User: A glutamate sits among hydrophobic side chains on the strands of Mb0899c, an uncharacterized protein from Mycobacterium bovis. I have a nanobody design aimed at that surface, with each chain numbered sequentially rather than by an antibody scheme.

Target: WLLVRGHGPQQPEISAYSHGHLTRVGPYLYCNVVDLDDCQTPQAQGELPVSERYPVQLSVPEVISRAPWRLLQVYQDPANTTSTLFRPDTRLAVTIPTVDPQRGRLTGIVVQLLTLVVDHSGELRDVPHAEWSVRLIF

Starting nanobody: ELQLVESGGGLVQAGGSLTVSCAASGFTFADYWLHWSRQAPGKERELVATISQVGSARYADTVKGRFTISRDNAKNTLYLQMNSLKPEDTAMYYCARSLSALVIDAYWGQGTQVTVSG

Here is the predicted structure of the unmutated complex.
């Protein structure tokens, strides 16, 4: 982890671990909650070496887990992407198998930090204002 | 049935303009990021523009200022307005949807050909 670009405010990181490999990544996308057009792309997608035998252990910091957040599990065929919504203060760590019998190899993990907006029809919508991603390398 | 169908491609003179469209069905259009990519012969696919669920747009440096992405959630349609076209813009143009801002979970359409002559 080099701080070469990181003279600005520290942004939250997620951690992903599998069988002796650990990666900590900052957000790929971080938007102002009061202006979703005002976004930064401060970091690239992370990478984590994995195997079929060992799951990924994902953890999120409190700033994410105290808000509604979403886990995307991206597989070899992106049509098989699964989405799991976590309510505030319910989960800060998840164990994710790297192979699904029906969906194949897990190729990526995305964490989305959600904010609530009112759309044009007056309905409340959860939209991501920050995203983190880890690519899994088999 | 999930479908993304691009249309509006064609032959255009350099310096001209063209709008391509993407008609979507089989999913809740408003819930997704939408994207345009392009692929020229012998080159890798290049992300051209992306638009969030709330209409926030971002562009590749190669098209910034010339291309405009937009979405009409009432019509389930994504648009790309291309102005000041260059021969280098010649490519097959694909639309996609994804849940993330990254395209790693994207589902892509069949594409529409844009050819810029001159």
């Amino acid at each position: 982890w080099l701080l070469v670009r990181g003279h600005g405010p520290q942004q939250p990181e997620i951690s992903a671990y599998s069988h002796g490999h650990l990666t900590r990544v900052g957000p790929y996308l971080y938007c102002n909650v009061v202006d979703l057009d005002d976004c930064q792309t401060p970091q690239a997608q992370g990478e984590l070496p994995v195997s079929e035998r060992y799951p990924v252990q994902l953890s999120v910091p409190e700033v994410i887990s105290r808000a509604p957040w979403r886990l995307l599990q991206v597989y070899q065929d992106p049509a098989n992407t699964t989405s799991t919504l976590f309510r505030p203060d319910t989960r800060l760590a998840v164990t994710i198998p790297t192979v699904d019998p029906q969906r194949g190899r897990l190729t990526g993990i995305v964490v989305q930090l959600l904010t609530l907006v009112v759309d044009h029809s007056g309905e409340l919508r959860d939209v991501p204002h920050a995203e983190w991603s880890v690519r899994l390398i088999f | 049935e999930l479908q993304l169908v691009e249309s509006g491609g064609g032959l255009v003179q350099a310096g001209g303009s063209l709008t391509v469209s993407c008609a979507a069905s089989g999913f809740t259009f408003a819930d997704y990021w939408l994207h345009w990519s392009r692929q020229a012969p012998g080159k890798e696919r290049e992300l051209v523009a992306t638009i969030s669920q709330v209409g926030s747009a971002r562009y590749a440096d190669t098209v910034k200022g010339r291309f405009t992405i937009s979405r009409d959630n009432a019509k389930n349609t994504l648009y790309l307005q291309m102005n000041s076209l260059k021969p280098e813009d010649t490519a097959m143009y694909y639309c996609a949807r994804s849940l993330s801002a990254l395209v790693i979970d994207a589902y892509w359409g069949q594409g529409t050909q844009v050819t810029v002559s001159g």

How do they meet?

Reply: The structures and outcomes here all come from a computer model, so they are plausible but untested. The binder's CDR3 lies against the strands, making backbone hydrogen bonds to that glutamate, target Glu131, and to target Gln112. CDR1 reaches target Arg125, while CDR2 meets target Asp37 and Val127. Each variant is compared with the parent sequence, meaning the best design so far.

User: What happens with D31Q and L99Q?

Reply: The variant ranks about level, so the parent sequence stays. In CDR1, Asp31 forms a salt bridge with target Arg125, which neutral Gln31 only grazes. In CDR3, Gln99 keeps leucine's contact with target Leu72 and its backbone bond to Gln112. The salt bridge appears dispensable here.

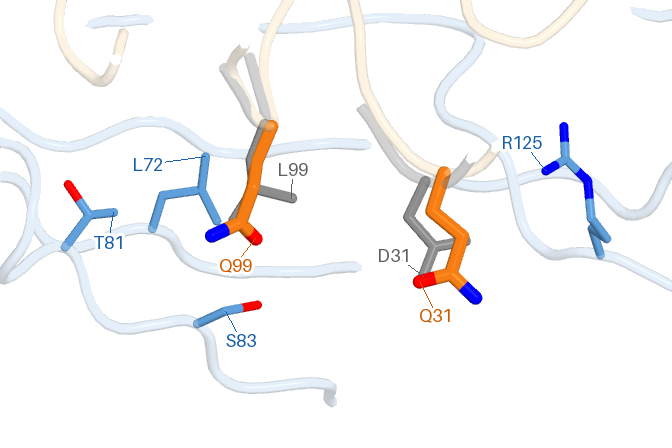
L99Q and D31Q near target Leu72, Thr81, Ser83 and Arg125, with old side chains gray, new ones orange and target residues blue. Dashes in these pictures mark polar contacts in a single prediction; the description keeps to bonds found in a majority of the models.

User: And A30W with A101V?

Reply: That pair is predicted to bind worse. CDR1's Trp30 spreads over target Val117, Asp119, Arg125 and Val127, where alanine makes a backbone bond to Arg125. CDR3's Val101 touches target Tyr28 but loses the backbone bond to Glu131. The nanobody shifts, perhaps to accommodate tryptophan, and its salt bridge breaks.

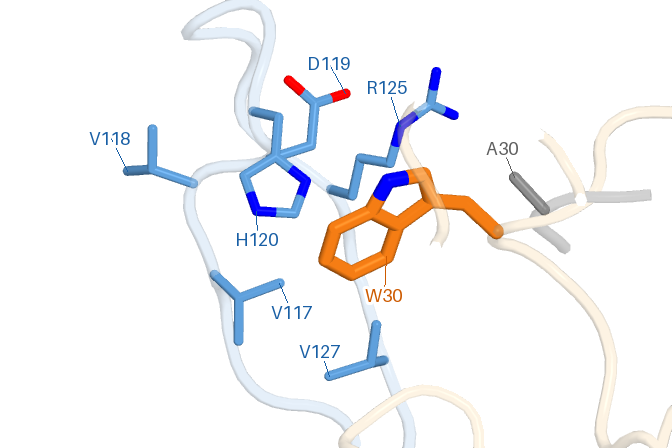
A30W beside target Val117, Asp119, Arg125 and Val127.

User: What about W33Y with A101V?

Reply: This ranks higher and becomes the parent sequence. In CDR1, Trp33 rests on target Leu29, whereas Tyr33 meets target Pro128 and hydrogen-bonds to Glu131. Binder Val101 keeps its backbone bond to that glutamate and covers target Tyr28 and Leu29, while binder Ser100 also bonds to the glutamate. Valine plausibly takes over the hydrophobic job as tyrosine adds a polar partner, but neither swap can be credited alone.

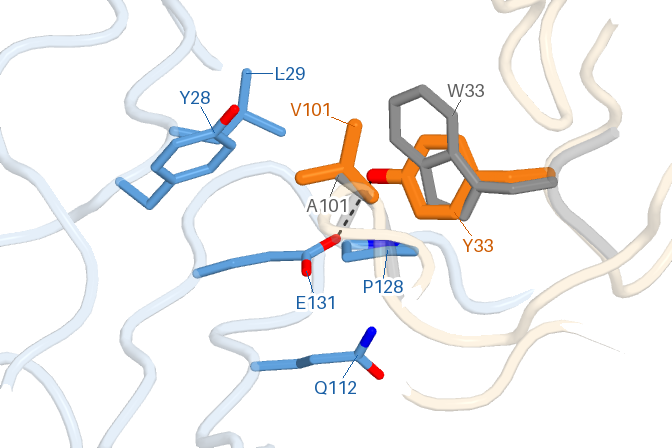
A101V and W33Y with target Tyr28, Leu29, Pro128 and Glu131.

User: How do D31Q and L102W fare?

Reply: They rank lower and are dropped. Gln31 again gives up the salt bridge. CDR3's Trp102 keeps leucine's contacts with target Tyr28 and Gln45 and adds a hydrogen bond to the latter, but CDR2 loses packing against target Leu36, Asp37 and Val127. The larger ring may disturb how the neighboring loop sits.

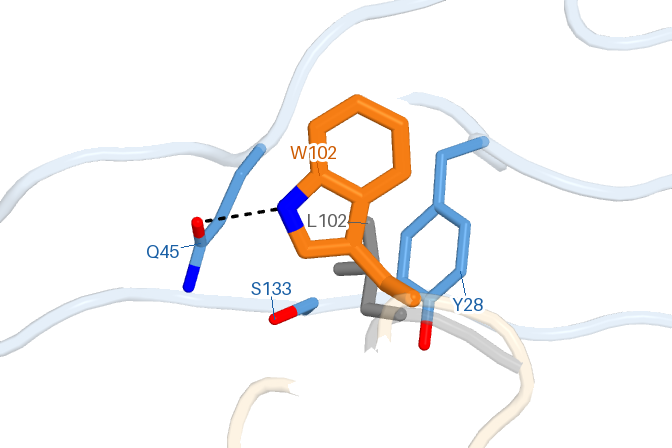
L102W near target Tyr28, Gln45 and Ser133.

User: What do S56L and L99F do?

Reply: Predicted binding is worse. CDR2's Ser56 hydrogen-bonds to target Asp37 and the backbone of Leu36; leucine has no hydroxyl and merely leans on that target leucine. Binder Phe99 keeps the old contacts and adds target Thr81 and Ser83, which apparently fails to make up for the losses in CDR2.

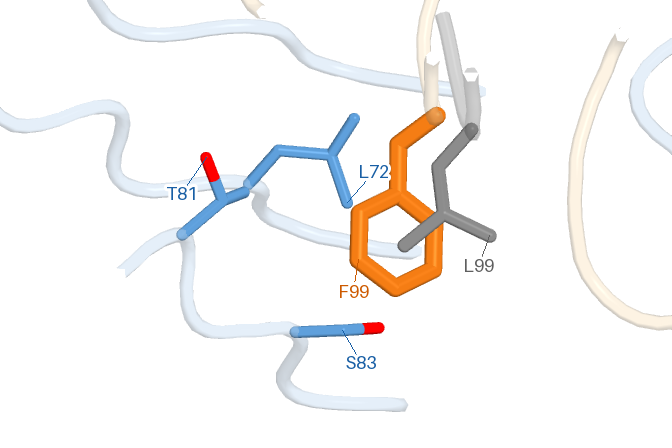
L99F against target Leu72, Thr81 and Ser83.

User: And S100V alone?

Reply: The ranking hardly moves, so serine stays. This CDR3 position keeps its contact with target Val110 and exchanges a hydrogen bond to Glu131 for packing against Leu72 and Gln112. It looks like an even trade.

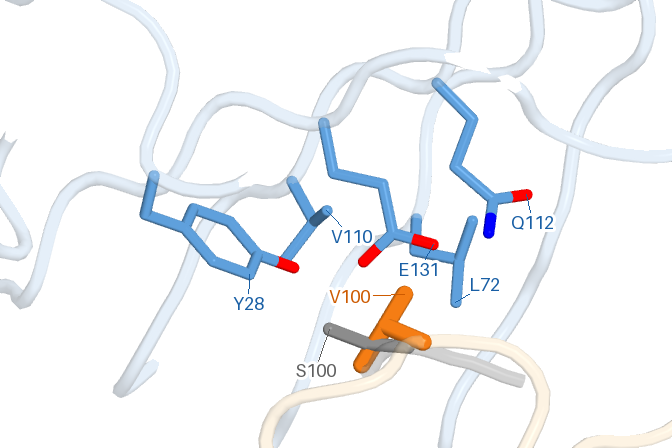
S100V among target Leu72, Val110, Gln112 and Glu131.

User: What about L102S?

Reply: It is predicted to bind far better and is carried forward. Leucine lies against target Tyr28 and Gln45. Serine still touches that tyrosine, and now hydrogen-bonds to target Glu131 and Ser133, with a backbone bond to the glutamate too. A small polar residue probably lets CDR3 settle against these groups. Binder Ile104 also gains target Gly108 and Arg135, although binder Tyr33 loses its hydrogen bond.

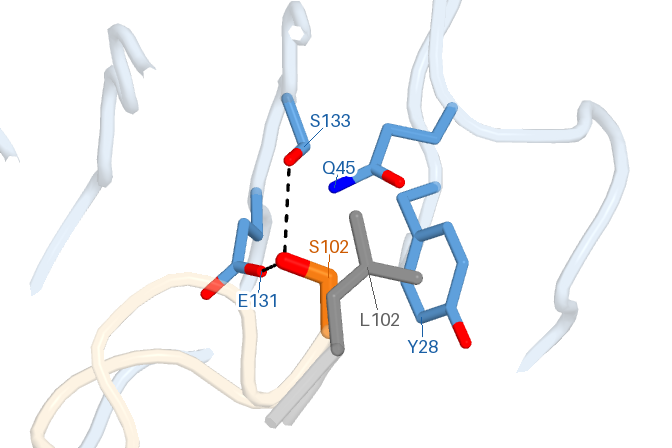
L102S with target Tyr28, Gln45, Glu131 and Ser133.

User: How does D105K compare?

Reply: It ranks lower. CDR3's Asp105 sits against target Val74 and Thr81, while lysine only brushes target Pro78. The nanobody moves, and its Ile104 leaves target Gly108 and Arg135. A long, positive side chain may be a poor match for a largely nonpolar patch near an arginine.

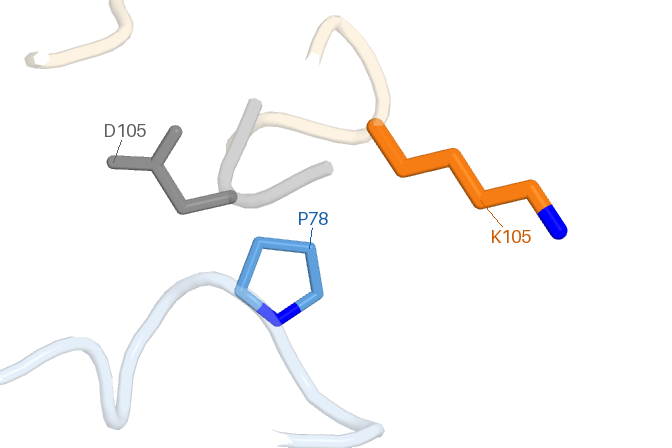
D105K near target Pro78, with the old binder overlaid on the new pose.

User: And D105W?

Reply: Predicted binding is about the same, and aspartate is retained. Tryptophan keeps target Val74 and stretches over Gly108, Val110, Ser133, Val134 and Arg135. However, binder Ser102 loses its hydrogen bonds to target Glu131 and Ser133, so the added packing may just offset that loss.

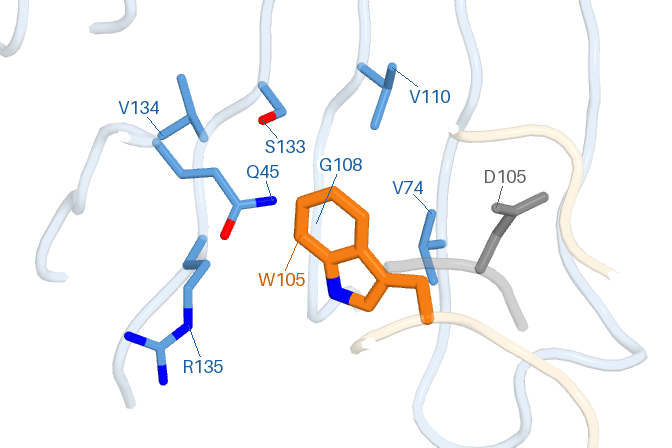
D105W beside target Val74, Gly108, Val110, Ser133 and Arg135.

User: What happens with V54L and V101Y?

Reply: The variant ranks slightly higher, and both swaps join the parent sequence. In CDR2, Leu54 keeps target Val117 and exchanges Asp119 for Val127, a more natural neighbor for a hydrocarbon side chain. Binder Tyr101 retains target Tyr28, Leu29 and the backbone bond to Glu131, while its packing moves from the glutamate to Thr41. Either swap could supply the small gain.

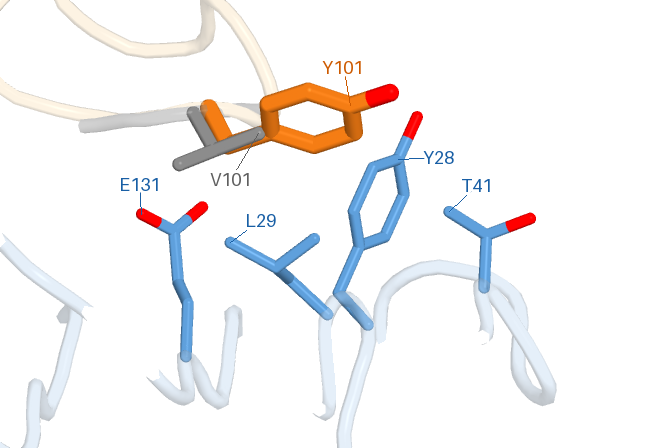
V101Y with target Tyr28, Leu29, Thr41 and Glu131.

User: What does S100R do?

Reply: The model predicts far worse binding. Arginine keeps serine's contact with target Val110, adds Leu72 and hydrogen-bonds to Ser133. But the nanobody is displaced, with its Leu99 coming off target Leu72 and its Ser102 off target Tyr28. Since valine is tolerated here, length or charge is the likely problem.

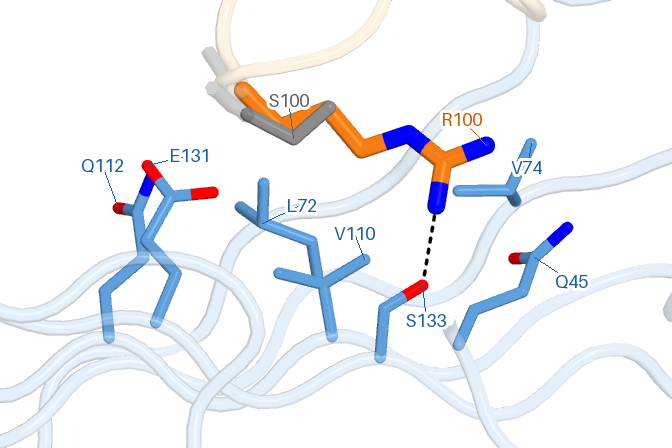
S100R among target Leu72, Val110, Glu131 and Ser133.

User: And A30S with Q53M?

Reply: There is no real change in rank, and neither is kept. Binder residue 30 only skims target Arg125 either way. In CDR2, Gln53 touches target Val127 and methionine touches the adjacent Pro128, seemingly an equivalent contact.

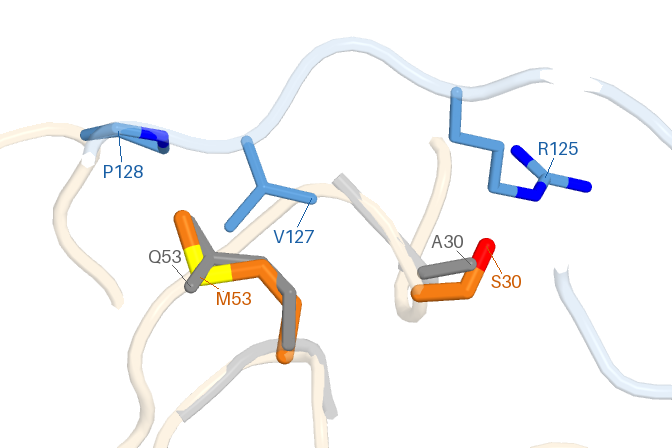
Q53M and A30S near target Arg125, Val127 and Pro128.

User: How about I104Y?

Reply: Tyrosine is predicted to bind worse. It keeps this CDR3 position's contact with target Arg135, adds Thr107, Gly108 and Val110, and hydrogen-bonds to the threonine's backbone. Meanwhile binder Ser102 loses its bond to target Ser133, and framework Leu2 leaves target Ala79. Those losses may matter, though the contacts don't fully explain the result.

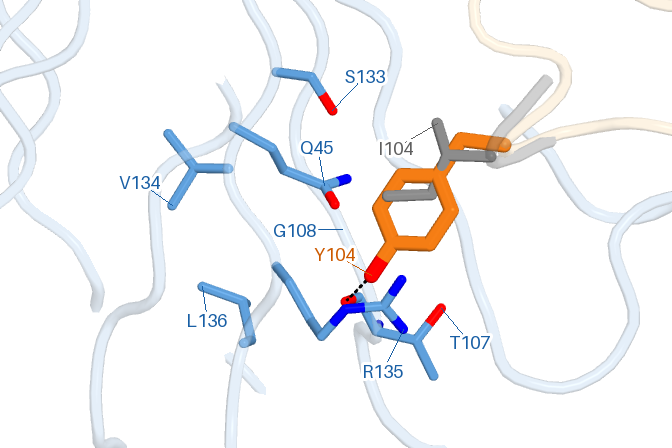
I104Y beside target Thr107, Gly108, Ser133 and Arg135.

User: What about A30S with L54I?

Reply: This one roughly ties with the parent sequence, which stays. Binder Ser30 now hydrogen-bonds to target Arg125, while binder Ile54 leaves target Val117 and Val127 for Leu36. One hydrophobic contact may simply substitute for another.

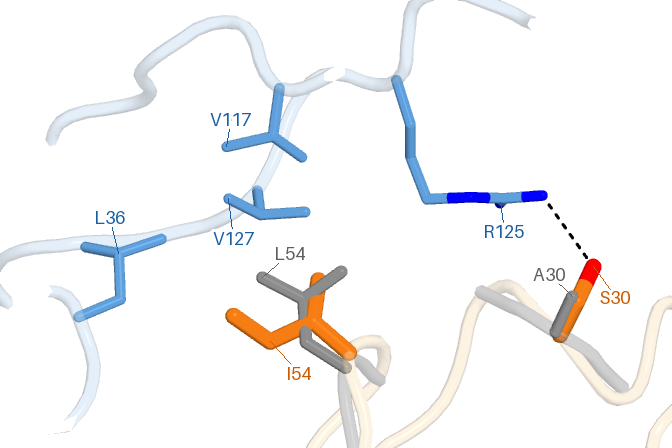
L54I and A30S with target Leu36, Val117, Arg125 and Val127.

User: And Q53P with Y101V?

Reply: Together they rank lower. Binder Pro53 has no lasting contact to replace glutamine's with target Val127. Binder Val101 keeps target Tyr28, Leu29 and Glu131 but no longer reaches Thr41. Proline might also constrain CDR2, though the two effects can't be separated.

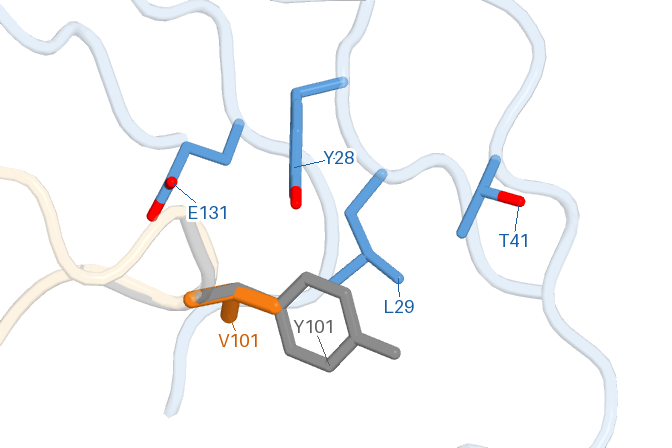
Y101V near target Tyr28, Leu29, Thr41 and Glu131.

User: How does Y33T fare?

Reply: It is predicted to bind worse. In this parent sequence, Tyr33 only grazes target Leu29 and Pro128, and threonine makes no consistent contact. Binder Tyr101 moves from target Thr41 toward Pro128, and binder Leu54 loses target Val127. The ring at 33 may therefore help by positioning its neighbors.

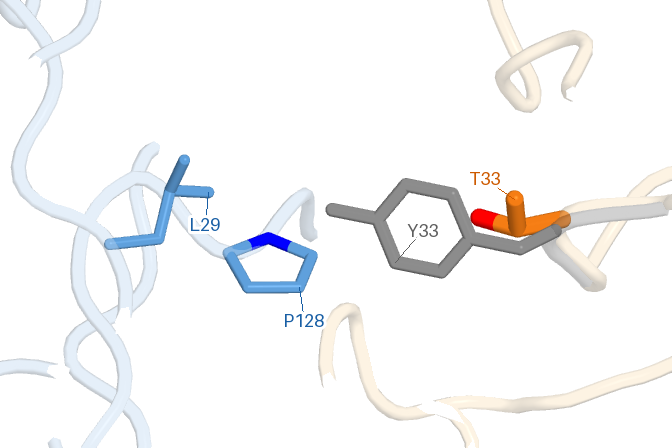
Y33T beside target Leu29 and Pro128.

User: What about Y101L and D105M?

Reply: That variant ranks far lower. Binder Leu101 keeps target Tyr28, Leu29 and the backbone bond but loses Thr41. Binder Met105 keeps target Thr81 and trades Val74 for Pro78. The nanobody shifts, and CDR3 loses contacts with target Val110 and Arg135, suggesting that the pair unseats the loop.

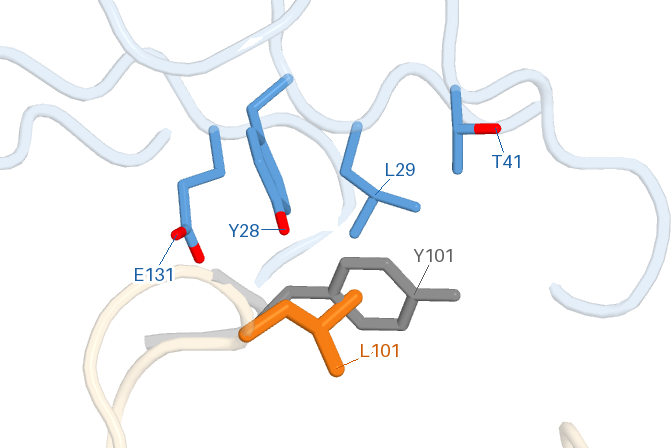
Y101L with target Tyr28, Leu29, Thr41 and Glu131.

User: And S100K with I104N?

Reply: Much worse binding is predicted. Binder Lys100 touches target Val74 as well as Val110, while binder Asn104 gives up target Arg135 and finds no stable partner. The pose changes, taking binder Tyr101 off target Tyr28 and Thr41. This echoes S100R, although removing isoleucine may contribute.

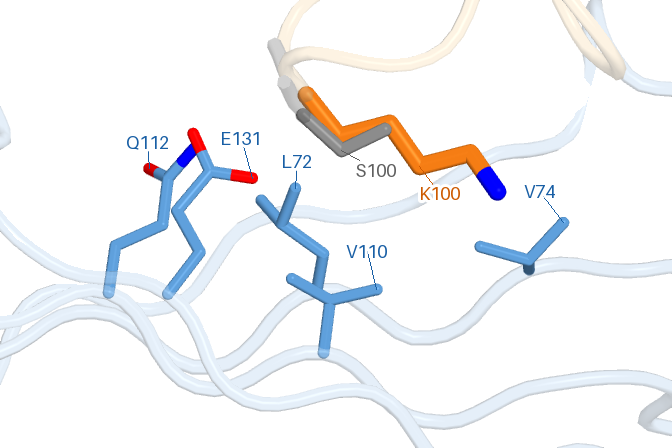
S100K among target Leu72, Val74, Val110 and Glu131.

User: What does D105F do?

Reply: It ranks about the same and isn't adopted. Phenylalanine covers target Val74, Gly108 and Val110, where aspartate meets Val74 and Thr81. As with tryptophan, binder Ser102 loses its hydrogen bonds, so hydrophobic gain and polar loss seem to cancel.

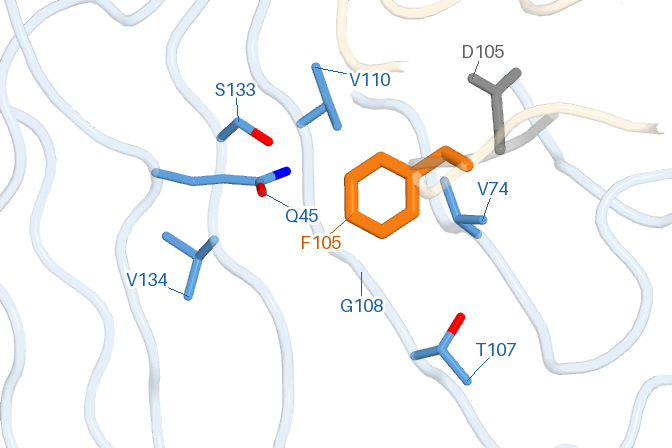
D105F near target Val74, Gly108, Val110 and Ser133.

User: Which design is best overall, and what does this target want?

Reply: The best carries W33Y, V54L, A101Y and L102S relative to the start. It is predicted to bind far better than that design, with a confidently modelled interface.

Its sequence: ELQLVESGGGLVQAGGSLTVSCAASGFTFADYYLHWSRQAPGKERELVATISQLGSARYADTVKGRFTISRDNAKNTLYLQMNSLKPEDTAMYYCARSLSYSVIDAYWGQGTQVTVSG

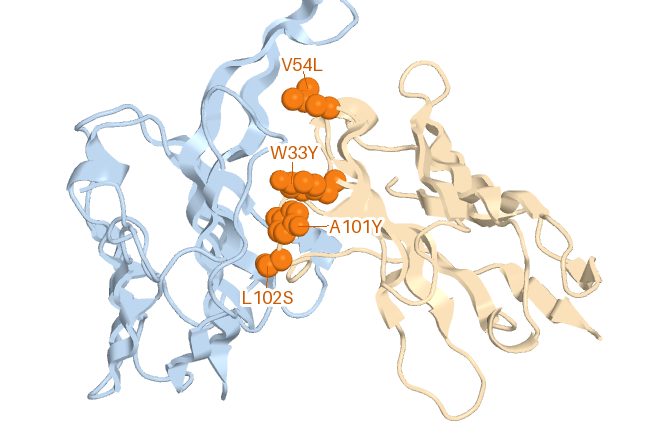
The final complex, with the target pale blue, the binder pale orange and side chains that differ from the start as orange spheres.

The predictions favor an interface carried by CDR3. The clearest preference is for small, polar Ser102, which hydrogen-bonds to target Glu131 and Ser133. Beside it, binder Tyr101 covers target Tyr28, Leu29 and Thr41, and the backbones of binder residues 99 and 101 bond to target Gln112 and Glu131. Position 100 suits a compact serine or valine, and 104 suits isoleucine against target Arg135. At 105, aromatic rings do about as well as aspartate.

Outside CDR3, the favored designs have an aromatic residue at 33, an aliphatic one at 54, and serine at 56 bonded to target Asp37.

The predictions argue against long, positive side chains at 100 or 105, bulk at 102, tyrosine at 104 and threonine at 33. They tend not to reward a larger side chain whose new contacts come at the cost of CDR3's position or its hydrogen bonds.